The target is a cupin domain-containing protein from Corynebacterium ammoniagenes: MVEFASAPRVDLGGAGIVERLITPPTQRDIQIIHMTVDGHGHGEEEPYTMNCTTESVHVITGSFVVRTSAEEFTLAAGDTLTFPGAEPHTWRNPTGEKAEVLWVLTGVS

The starting antibody Fv, with its heavy chain (HC) and light chain (LC) each numbered sequentially: VH: QVQLVESGGGLVKPGGSLRLSCVSSGFTDIVFYSSWVRQAPGGGLEWVANIKVFRNKEYYVDSVKGRFTSSRDNTKNSLFLQLNSLRAEDTGIYYCTREGYIDENWGQGTLVTVSS VL: DVVLTQSPLSLPVILGQPASISCRSSQSLLDSEGDTLLNWFQQRPGQSPRRLIYKVSNRDSGVPERFSGSGSGTDFTLEISRVEAEDVGIYYCMQSLQLPYTFGQGTKVEIK

Every structure and binding outcome here is a computed prediction, and none has been measured experimentally.

Briefly: how does HC p.Tyr101Glu, in CDR-H3, affect binding?

Prediction: It has essentially no effect, so the starting design remains the current lead. HC Tyr101 packs against target Pro8 and Pro25, whereas glutamate only grazes Pro8. HC Phe54 also loses contact with target Ile33. The aromatic ring at HC 101 appears dispensable.

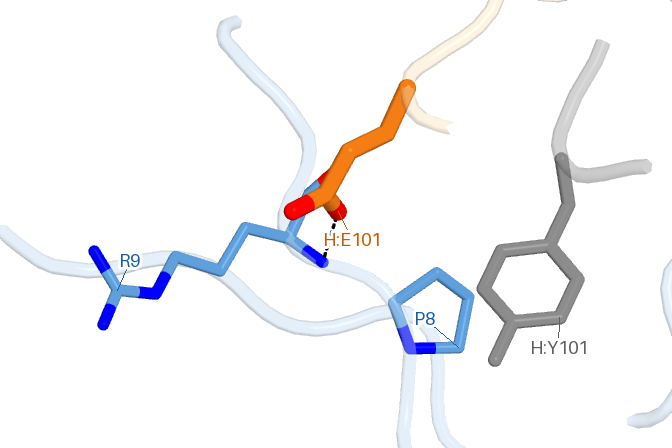
HC p.Tyr101Glu near target Pro8 and Arg9, with the old binder overlaid on the new pose, the old side chain gray, the new one orange and target residues blue. Here and below, any dashes link polar atoms that lie close in one sampled model; the text counts only contacts that most of the models share.

Consider HC p.Phe27Tyr and p.Phe32Tyr in CDR-H1, with HC p.Tyr59Trp in CDR-H2. Do they raise, lower or preserve binding?

Prediction: They lower it, and the variant has no reliable pose. In the current lead, HC Phe27 brushes target Arg28, HC Phe32 packs on target Val10 and Leu21, and HC Tyr59 hydrogen-bonds to target Glu44. A hydroxyl may sit poorly against the valine and leucine, and tryptophan lacks the hydroxyl of Tyr59, but neither cause is isolated.

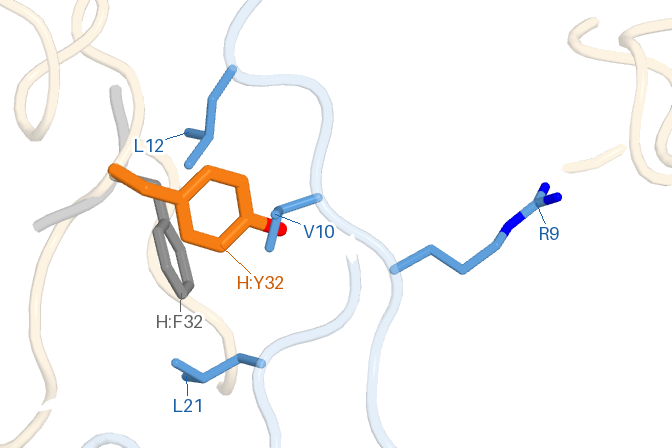
HC p.Phe32Tyr with target Arg9, Val10, Leu12 and Leu21.

Could HC p.Phe32Leu in CDR-H1, with HC p.Arg55Ala in CDR-H2, strengthen binding?

Prediction: Yes, it likely does, and this variant becomes the current lead. HC Leu32 keeps target Val10 but loses Leu21. HC Arg55 has a salt bridge to target Glu44 and hydrogen bonds to the backbone of target Leu12 and Gly13. Alanine gives these up but still packs on target Leu12 and Tyr48. HC Lys57 gains packing on Tyr48, while HC Asn74 stops packing on target Ser109. Arginine's polar bonds may not repay the cost of confining a long, charged side chain, although either mutation could contribute.

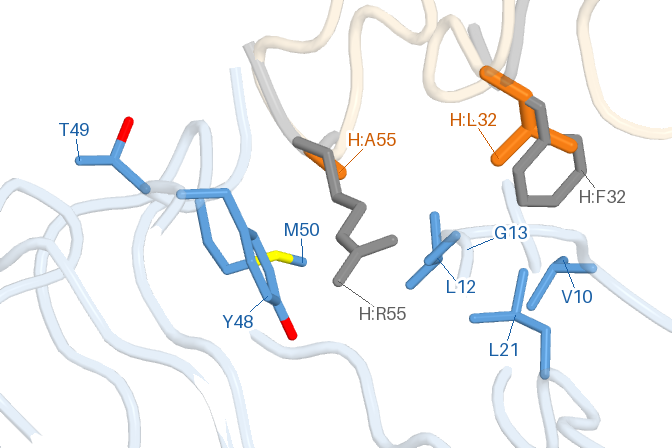
HC p.Arg55Ala and p.Phe32Leu with target Val10, Leu12, Gly13, Leu21 and Tyr48.

Briefly: what do HC p.Phe54Tyr and p.Tyr59Gly in CDR-H2, with HC p.Tyr101Asp, do to binding?

Prediction: They impair it greatly, leaving no dependable pose. HC Phe54 sits among target Leu12, Ile33, Met50, Leu105 and Val108, a hydrophobic pocket where a hydroxyl could be costly to bury. HC Tyr101 packs on target Pro8, Leu21 and Pro25, while HC Tyr59 now has no steady target contact. Any of the mutations could be responsible.

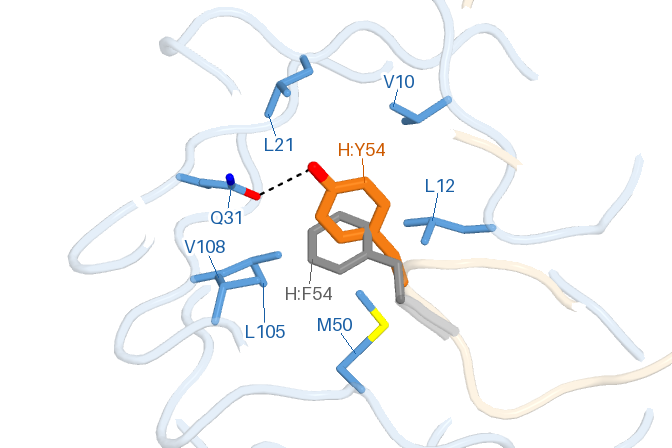
HC p.Phe54Tyr with target Leu12, Met50, Leu105 and Val108.

Consider HC p.Ile30Ser in CDR-H1, HC p.Asn56Asp in CDR-H2 and HC p.Tyr101Met. Does binding rise, fall or hold?

Prediction: It falls sharply, and the model cannot place the variant with confidence. HC Ile30 packs on target Gln31 and Val108 and forms a backbone hydrogen bond with target Pro25. Serine offers much less nonpolar surface. HC Asn56 hydrogen-bonds to target Thr49, including its backbone, and aspartate lacks asparagine's side-chain donor. Methionine also replaces the ring that meets target Pro8, Leu21 and Pro25. These effects cannot be separated.

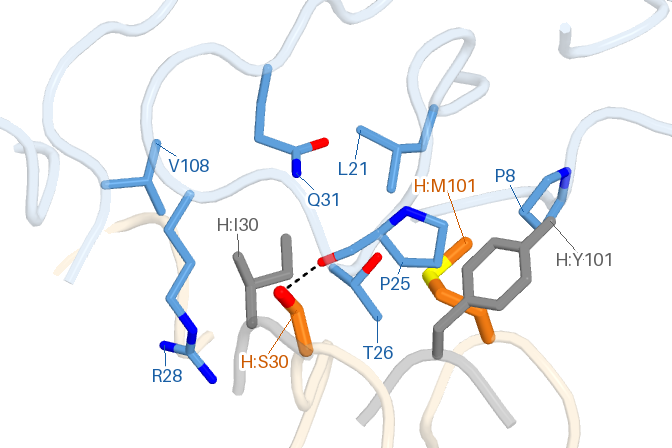
HC p.Tyr101Met and p.Ile30Ser with target Pro8, Leu21, Pro25, Gln31 and Val108.

Could HC p.Phe54Gly, with LC p.Glu33Asn in CDR-L1, boost binding?

Prediction: No, binding likely drops steeply, and no trustworthy pose emerges. Glycine removes the side chain filling the target's hydrophobic pocket and may loosen the backbone that bonds to target Asn51. LC Glu33 packs on target Arg9, and asparagine removes a negative charge beside it. The emptied pocket is a plausible cause, though not tested alone.

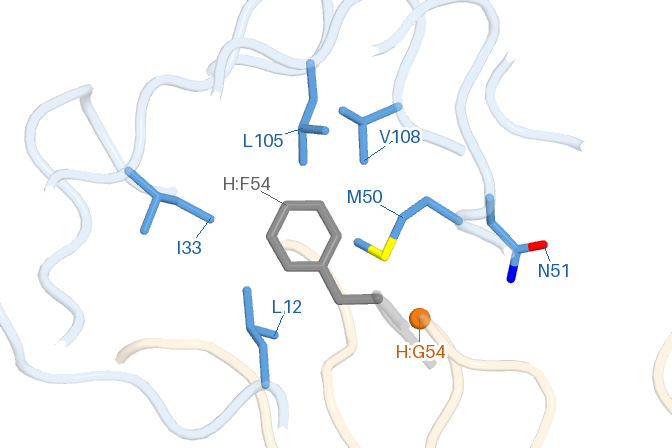
HC p.Phe54Gly with target Leu12, Ile33, Met50, Asn51, Leu105 and Val108.

Briefly: how does binding respond to HC p.Leu32Phe with HC p.Val53Ile in CDR-H2?

Prediction: It hardly changes, and the current lead stays. Phenylalanine at HC 32 regains target Leu21 alongside Val10. HC Val53 only skims target Asn51, whereas Ile53 forms a backbone hydrogen bond to it. Restoring phenylalanine at no evident cost hints that HC p.Arg55Ala drove the earlier gain, though the accompanying isoleucine leaves this uncertain.

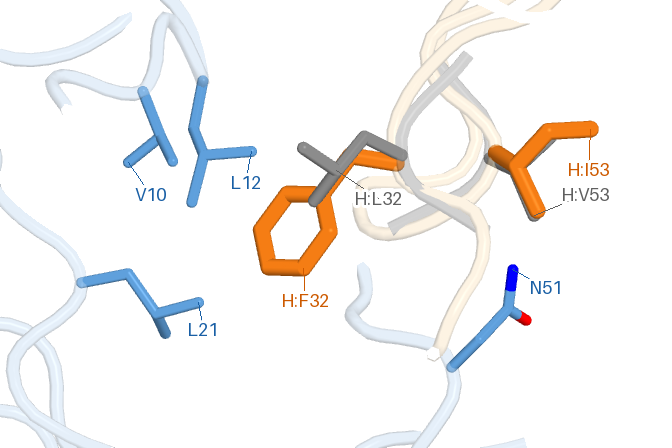
HC p.Leu32Phe and p.Val53Ile with target Val10, Leu12, Leu21 and Asn51.

Consider HC p.Asp29Glu in CDR-H1, with HC p.Phe54Tyr and p.Asn56Tyr. Do they raise, lower or preserve binding?

Prediction: They lower it greatly, and the pose becomes uncertain. HC Asp29 packs on target Pro25 and makes a backbone hydrogen bond to target Arg28. All the replacements are larger than the residues they displace, so crowding there, in the hydrophobic pocket or beside target Thr49 could explain the loss.

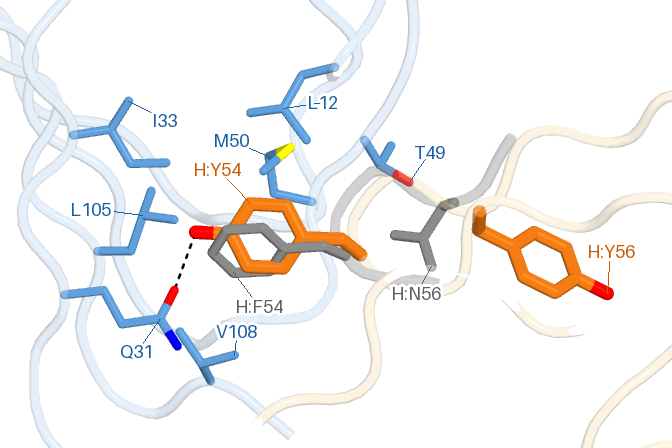
HC p.Phe54Tyr and p.Asn56Tyr with target Leu12, Ile33, Thr49, Met50, Leu105 and Val108.

Could HC p.Val53Leu alone strengthen binding?

Prediction: No, binding likely stays level, and the mutation is not kept. Leucine, like valine, makes only glancing contact with target Asn51. HC Ile30 gains packing on target Arg28 without evident benefit. HC 53 seems tolerant of similar aliphatic residues, perhaps because its side chain contributes little to the interface.

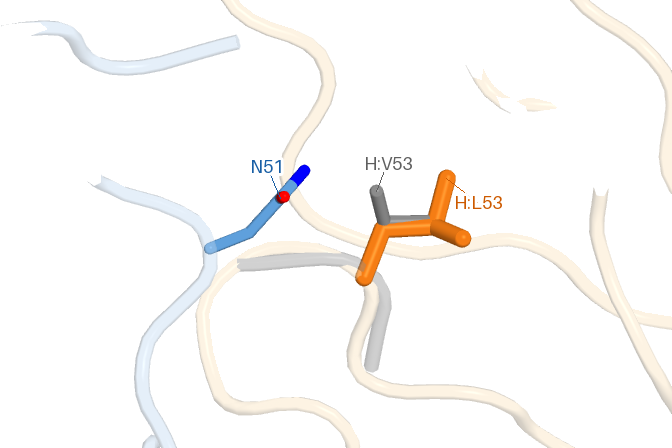
HC p.Val53Leu with target Asn51.

Briefly: what does HC p.Asn56Gln do to binding?

Prediction: It impairs it severely, and no reliable pose remains. HC Asn56 both packs on and hydrogen-bonds to target Thr49. Glutamine offers the same amide on a side chain one methylene longer, which suggests that the site depends on exactly where the polar group sits.

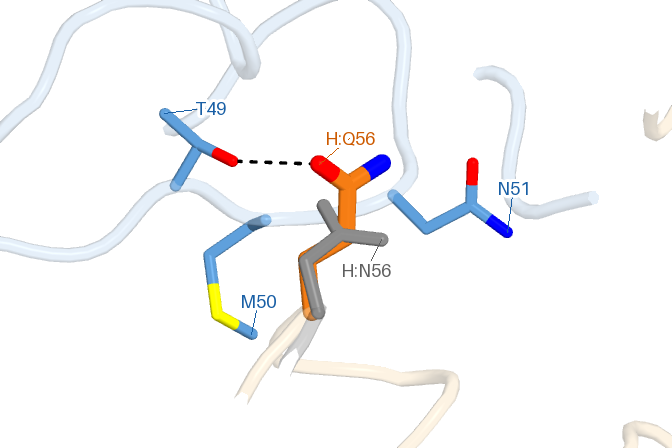
HC p.Asn56Gln with target Thr49, Met50 and Asn51.

Consider LC p.Ser32Thr, in CDR-L1. Does binding rise, fall or hold?

Prediction: It holds about steady, so the current lead is unchanged. LC Ser32 just reaches target Arg9, and threonine has no consistent target contact. Losing so marginal an interaction appears to cost little.

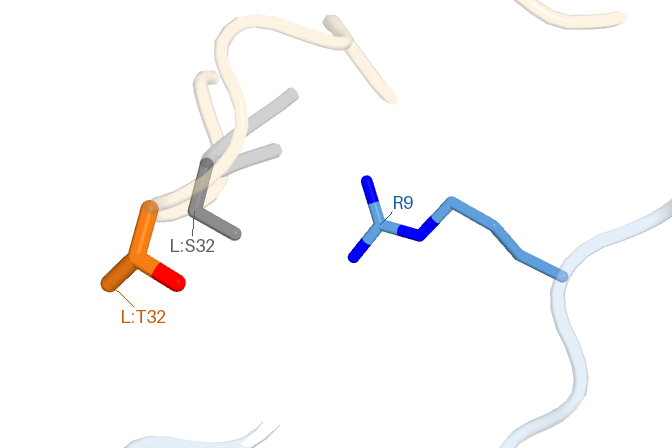
LC p.Ser32Thr with target Arg9.

Could HC p.Asn56Thr boost binding?

Prediction: No, it likely reduces it. Threonine preserves the hydrogen bonds to target Thr49, including the one to its backbone, but loses asparagine's packing on that residue. It fares better than glutamine, which suggests that a short polar residue can supply the bonds while asparagine also supplies the fit.

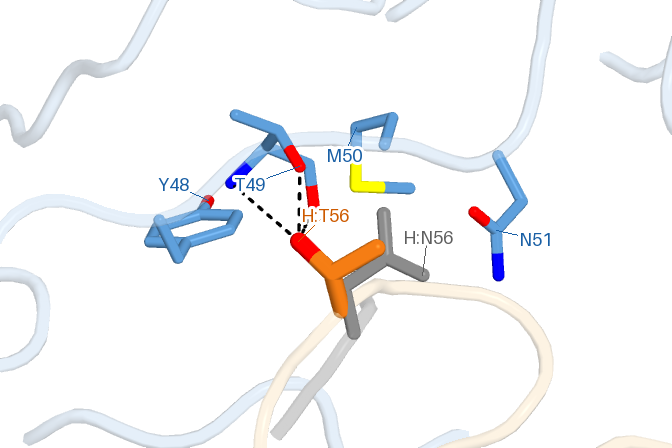
HC p.Asn56Thr with target Tyr48, Thr49, Met50 and Asn51.

Briefly: how does HC p.Phe54Leu affect binding?

Prediction: It improves it greatly, and this variant becomes the current lead. Leucine retains packing on target Leu12, Met50 and Leu105 and the backbone hydrogen bond with target Asn51, while giving up phenylalanine's contacts with target Ile33 and Val108. The contacts alone do not explain the gain. A smaller, still hydrophobic side chain may fit the pocket with less strain, a reading consistent with the losses in variants carrying tyrosine or glycine here.

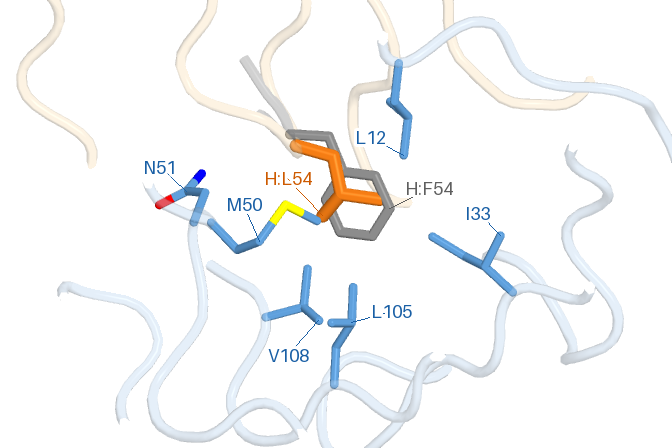
HC p.Phe54Leu with target Leu12, Ile33, Met50, Asn51, Leu105 and Val108.

Consider HC p.Ala55Trp with HC p.Asn56Ser. Do they raise, lower or preserve binding?

Prediction: They lower it greatly. Tryptophan adds target Val10, Asp11 and Met50 to alanine's contacts with Leu12 and Tyr48, but serine loses the hydrogen bonds to target Thr49. HC Leu54 and Lys57 both lose their hold on target Leu12, and LC Asp31 loses its salt bridge to target Arg9. New hydrogen bonds from HC Lys52 to the backbone of target Asp11 and Leu12 do not compensate. The ring may displace its neighbors, but serine could also account for the loss.

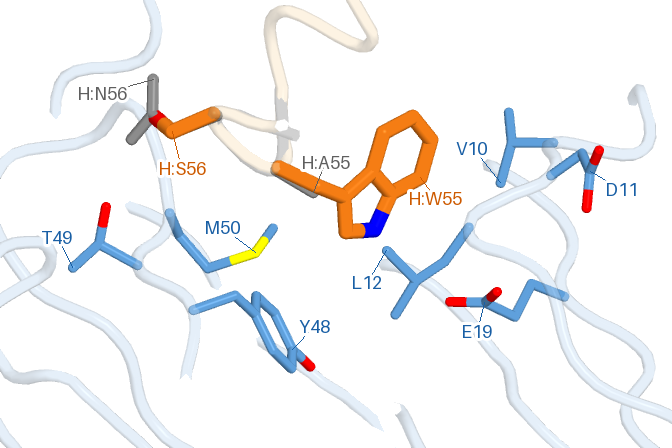
HC p.Ala55Trp and p.Asn56Ser with target Val10, Asp11, Leu12, Tyr48, Thr49 and Met50.

Could HC p.Ala55Val alone strengthen binding?

Prediction: No, it likely weakens it a great deal. Valine keeps target Leu12 and Tyr48 and adds Met50, and HC Val53 and Asn56 gain hydrogen bonds to target Asn51. However, HC Asn56 stops packing on target Thr49, HC Lys57 loses its bond to the backbone of target Leu12, and HC Ile30 trades target Gln31 for Arg28. Branching close to the backbone, which alanine and arginine both lack, may shift CDR-H2 out of its preferred position.

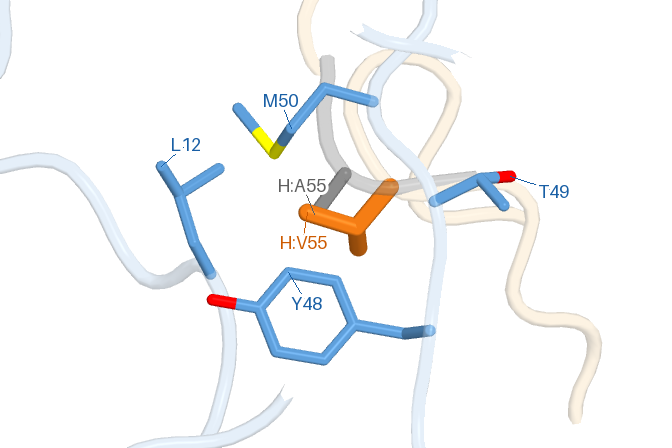
HC p.Ala55Val with target Leu12, Tyr48, Thr49 and Met50.

Briefly: what do HC p.Glu58Ile in CDR-H2, HC p.Tyr101Glu and LC p.Leu37Tyr in CDR-L1 do to binding?

Prediction: They improve it, and this variant becomes the current lead. Neither residue at HC 58 steadily touches the target. HC Glu101 keeps tyrosine's packing on target Pro8 and Pro25 but loses Leu21. LC Tyr37 brushes target Arg9, where leucine had no steady contact, and HC Phe27 gains packing on target Arg28. These modest shifts do not clearly explain the gain. HC p.Tyr101Glu was neutral alone in the starting design, and no single mutation can be credited here.

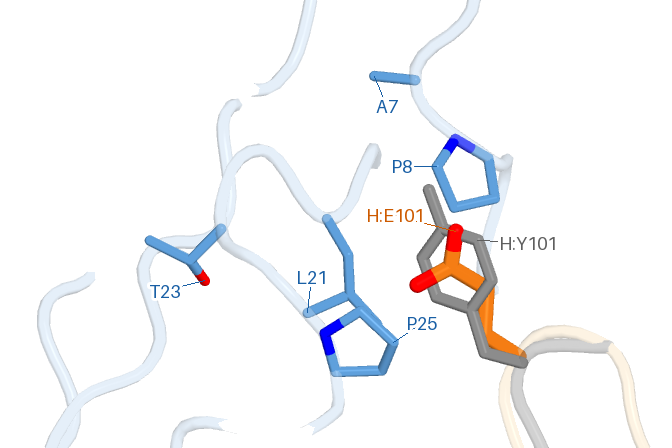
HC p.Tyr101Glu with target Ala7, Pro8, Leu21, Thr23 and Pro25.

Consider HC p.Ile30Met with LC p.Glu33Asp. Does binding rise, fall or hold?

Prediction: It falls sharply. HC Met30 keeps the backbone bond with target Pro25 and the packing on Gln31 and Val108, but exchanges Arg28 for Leu21. HC Leu54 picks up packing on target Met50. The shorter LC Asp33 loses target Val18 and forms a salt bridge with target Arg9, while LC Asp35 loses its own, so the bridge is merely relocated. Methionine's flexibility or the rearranged acidic loop may be costly, but the contacts do not settle which.

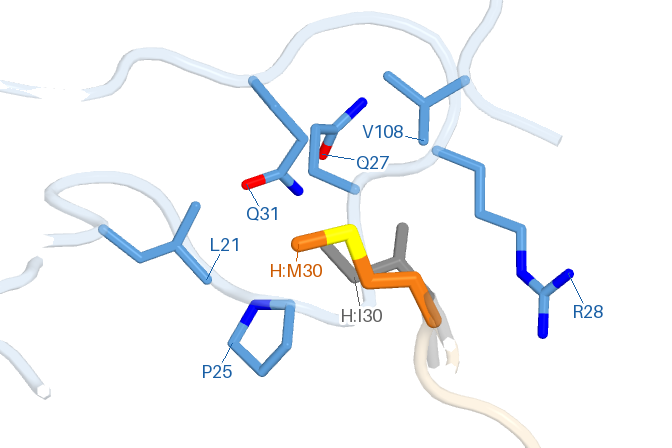
HC p.Ile30Met with target Leu21, Pro25, Arg28, Gln31 and Val108.

The best design overall carries HC p.Phe32Leu, p.Phe54Leu, p.Arg55Ala, p.Glu58Ile and p.Tyr101Glu, with LC p.Leu37Tyr. It has a confidently modelled interface and is predicted to bind far better than the starting design.

Its sequence is: VH: QVQLVESGGGLVKPGGSLRLSCVSSGFTDIVLYSSWVRQAPGGGLEWVANIKVLANKIYYVDSVKGRFTSSRDNTKNSLFLQLNSLRAEDTGIYYCTREGEIDENWGQGTLVTVSS VL: DVVLTQSPLSLPVILGQPASISCRSSQSLLDSEGDTYLNWFQQRPGQSPRRLIYKVSNRDSGVPERFSGSGSGTDFTLEISRVEAEDVGIYYCMQSLQLPYTFGQGTKVEIK

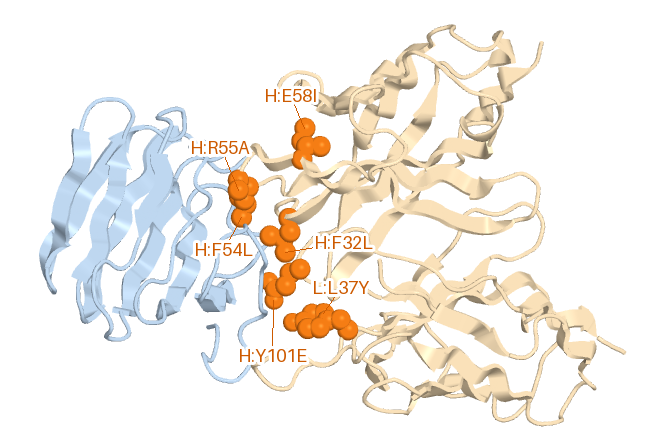
The whole final complex, with the target pale blue, the binder pale orange and side chains that differ from the start as orange spheres.

For this target, the predictions favor a closely fitted CDR-H2. HC 54 prefers a medium-sized hydrophobic residue, leucine, against target Leu12 and Leu105, with its backbone bonded to target Asn51. HC 55 does best as a small alanine against target Leu12 and Tyr48, and HC 56 as asparagine bonded to target Thr49. On either side, HC Lys52 and Lys57 form salt bridges with target Asp11 and Glu44.

The favored design also keeps HC Ile30 against target Pro25, Arg28, Gln31 and Val108, and a hydrophobic residue at HC 32 against target Val10 and Leu21. LC Asp31, Glu33 and Asp35 gather around target Arg9, though their individual contributions are untested. HC 53, HC 101 and LC 32 tolerate some substitution.

The predictions argue most directly against valine at HC 55 and glutamine or threonine at HC 56. Tyrosine or glycine at HC 54, tryptophan at HC 55 and replacements of HC Ile30 or LC Glu33 are also suspect, although they appear only alongside other mutations. Here, predicted binding appears to reward a close fit more than added bulk or extra contacts.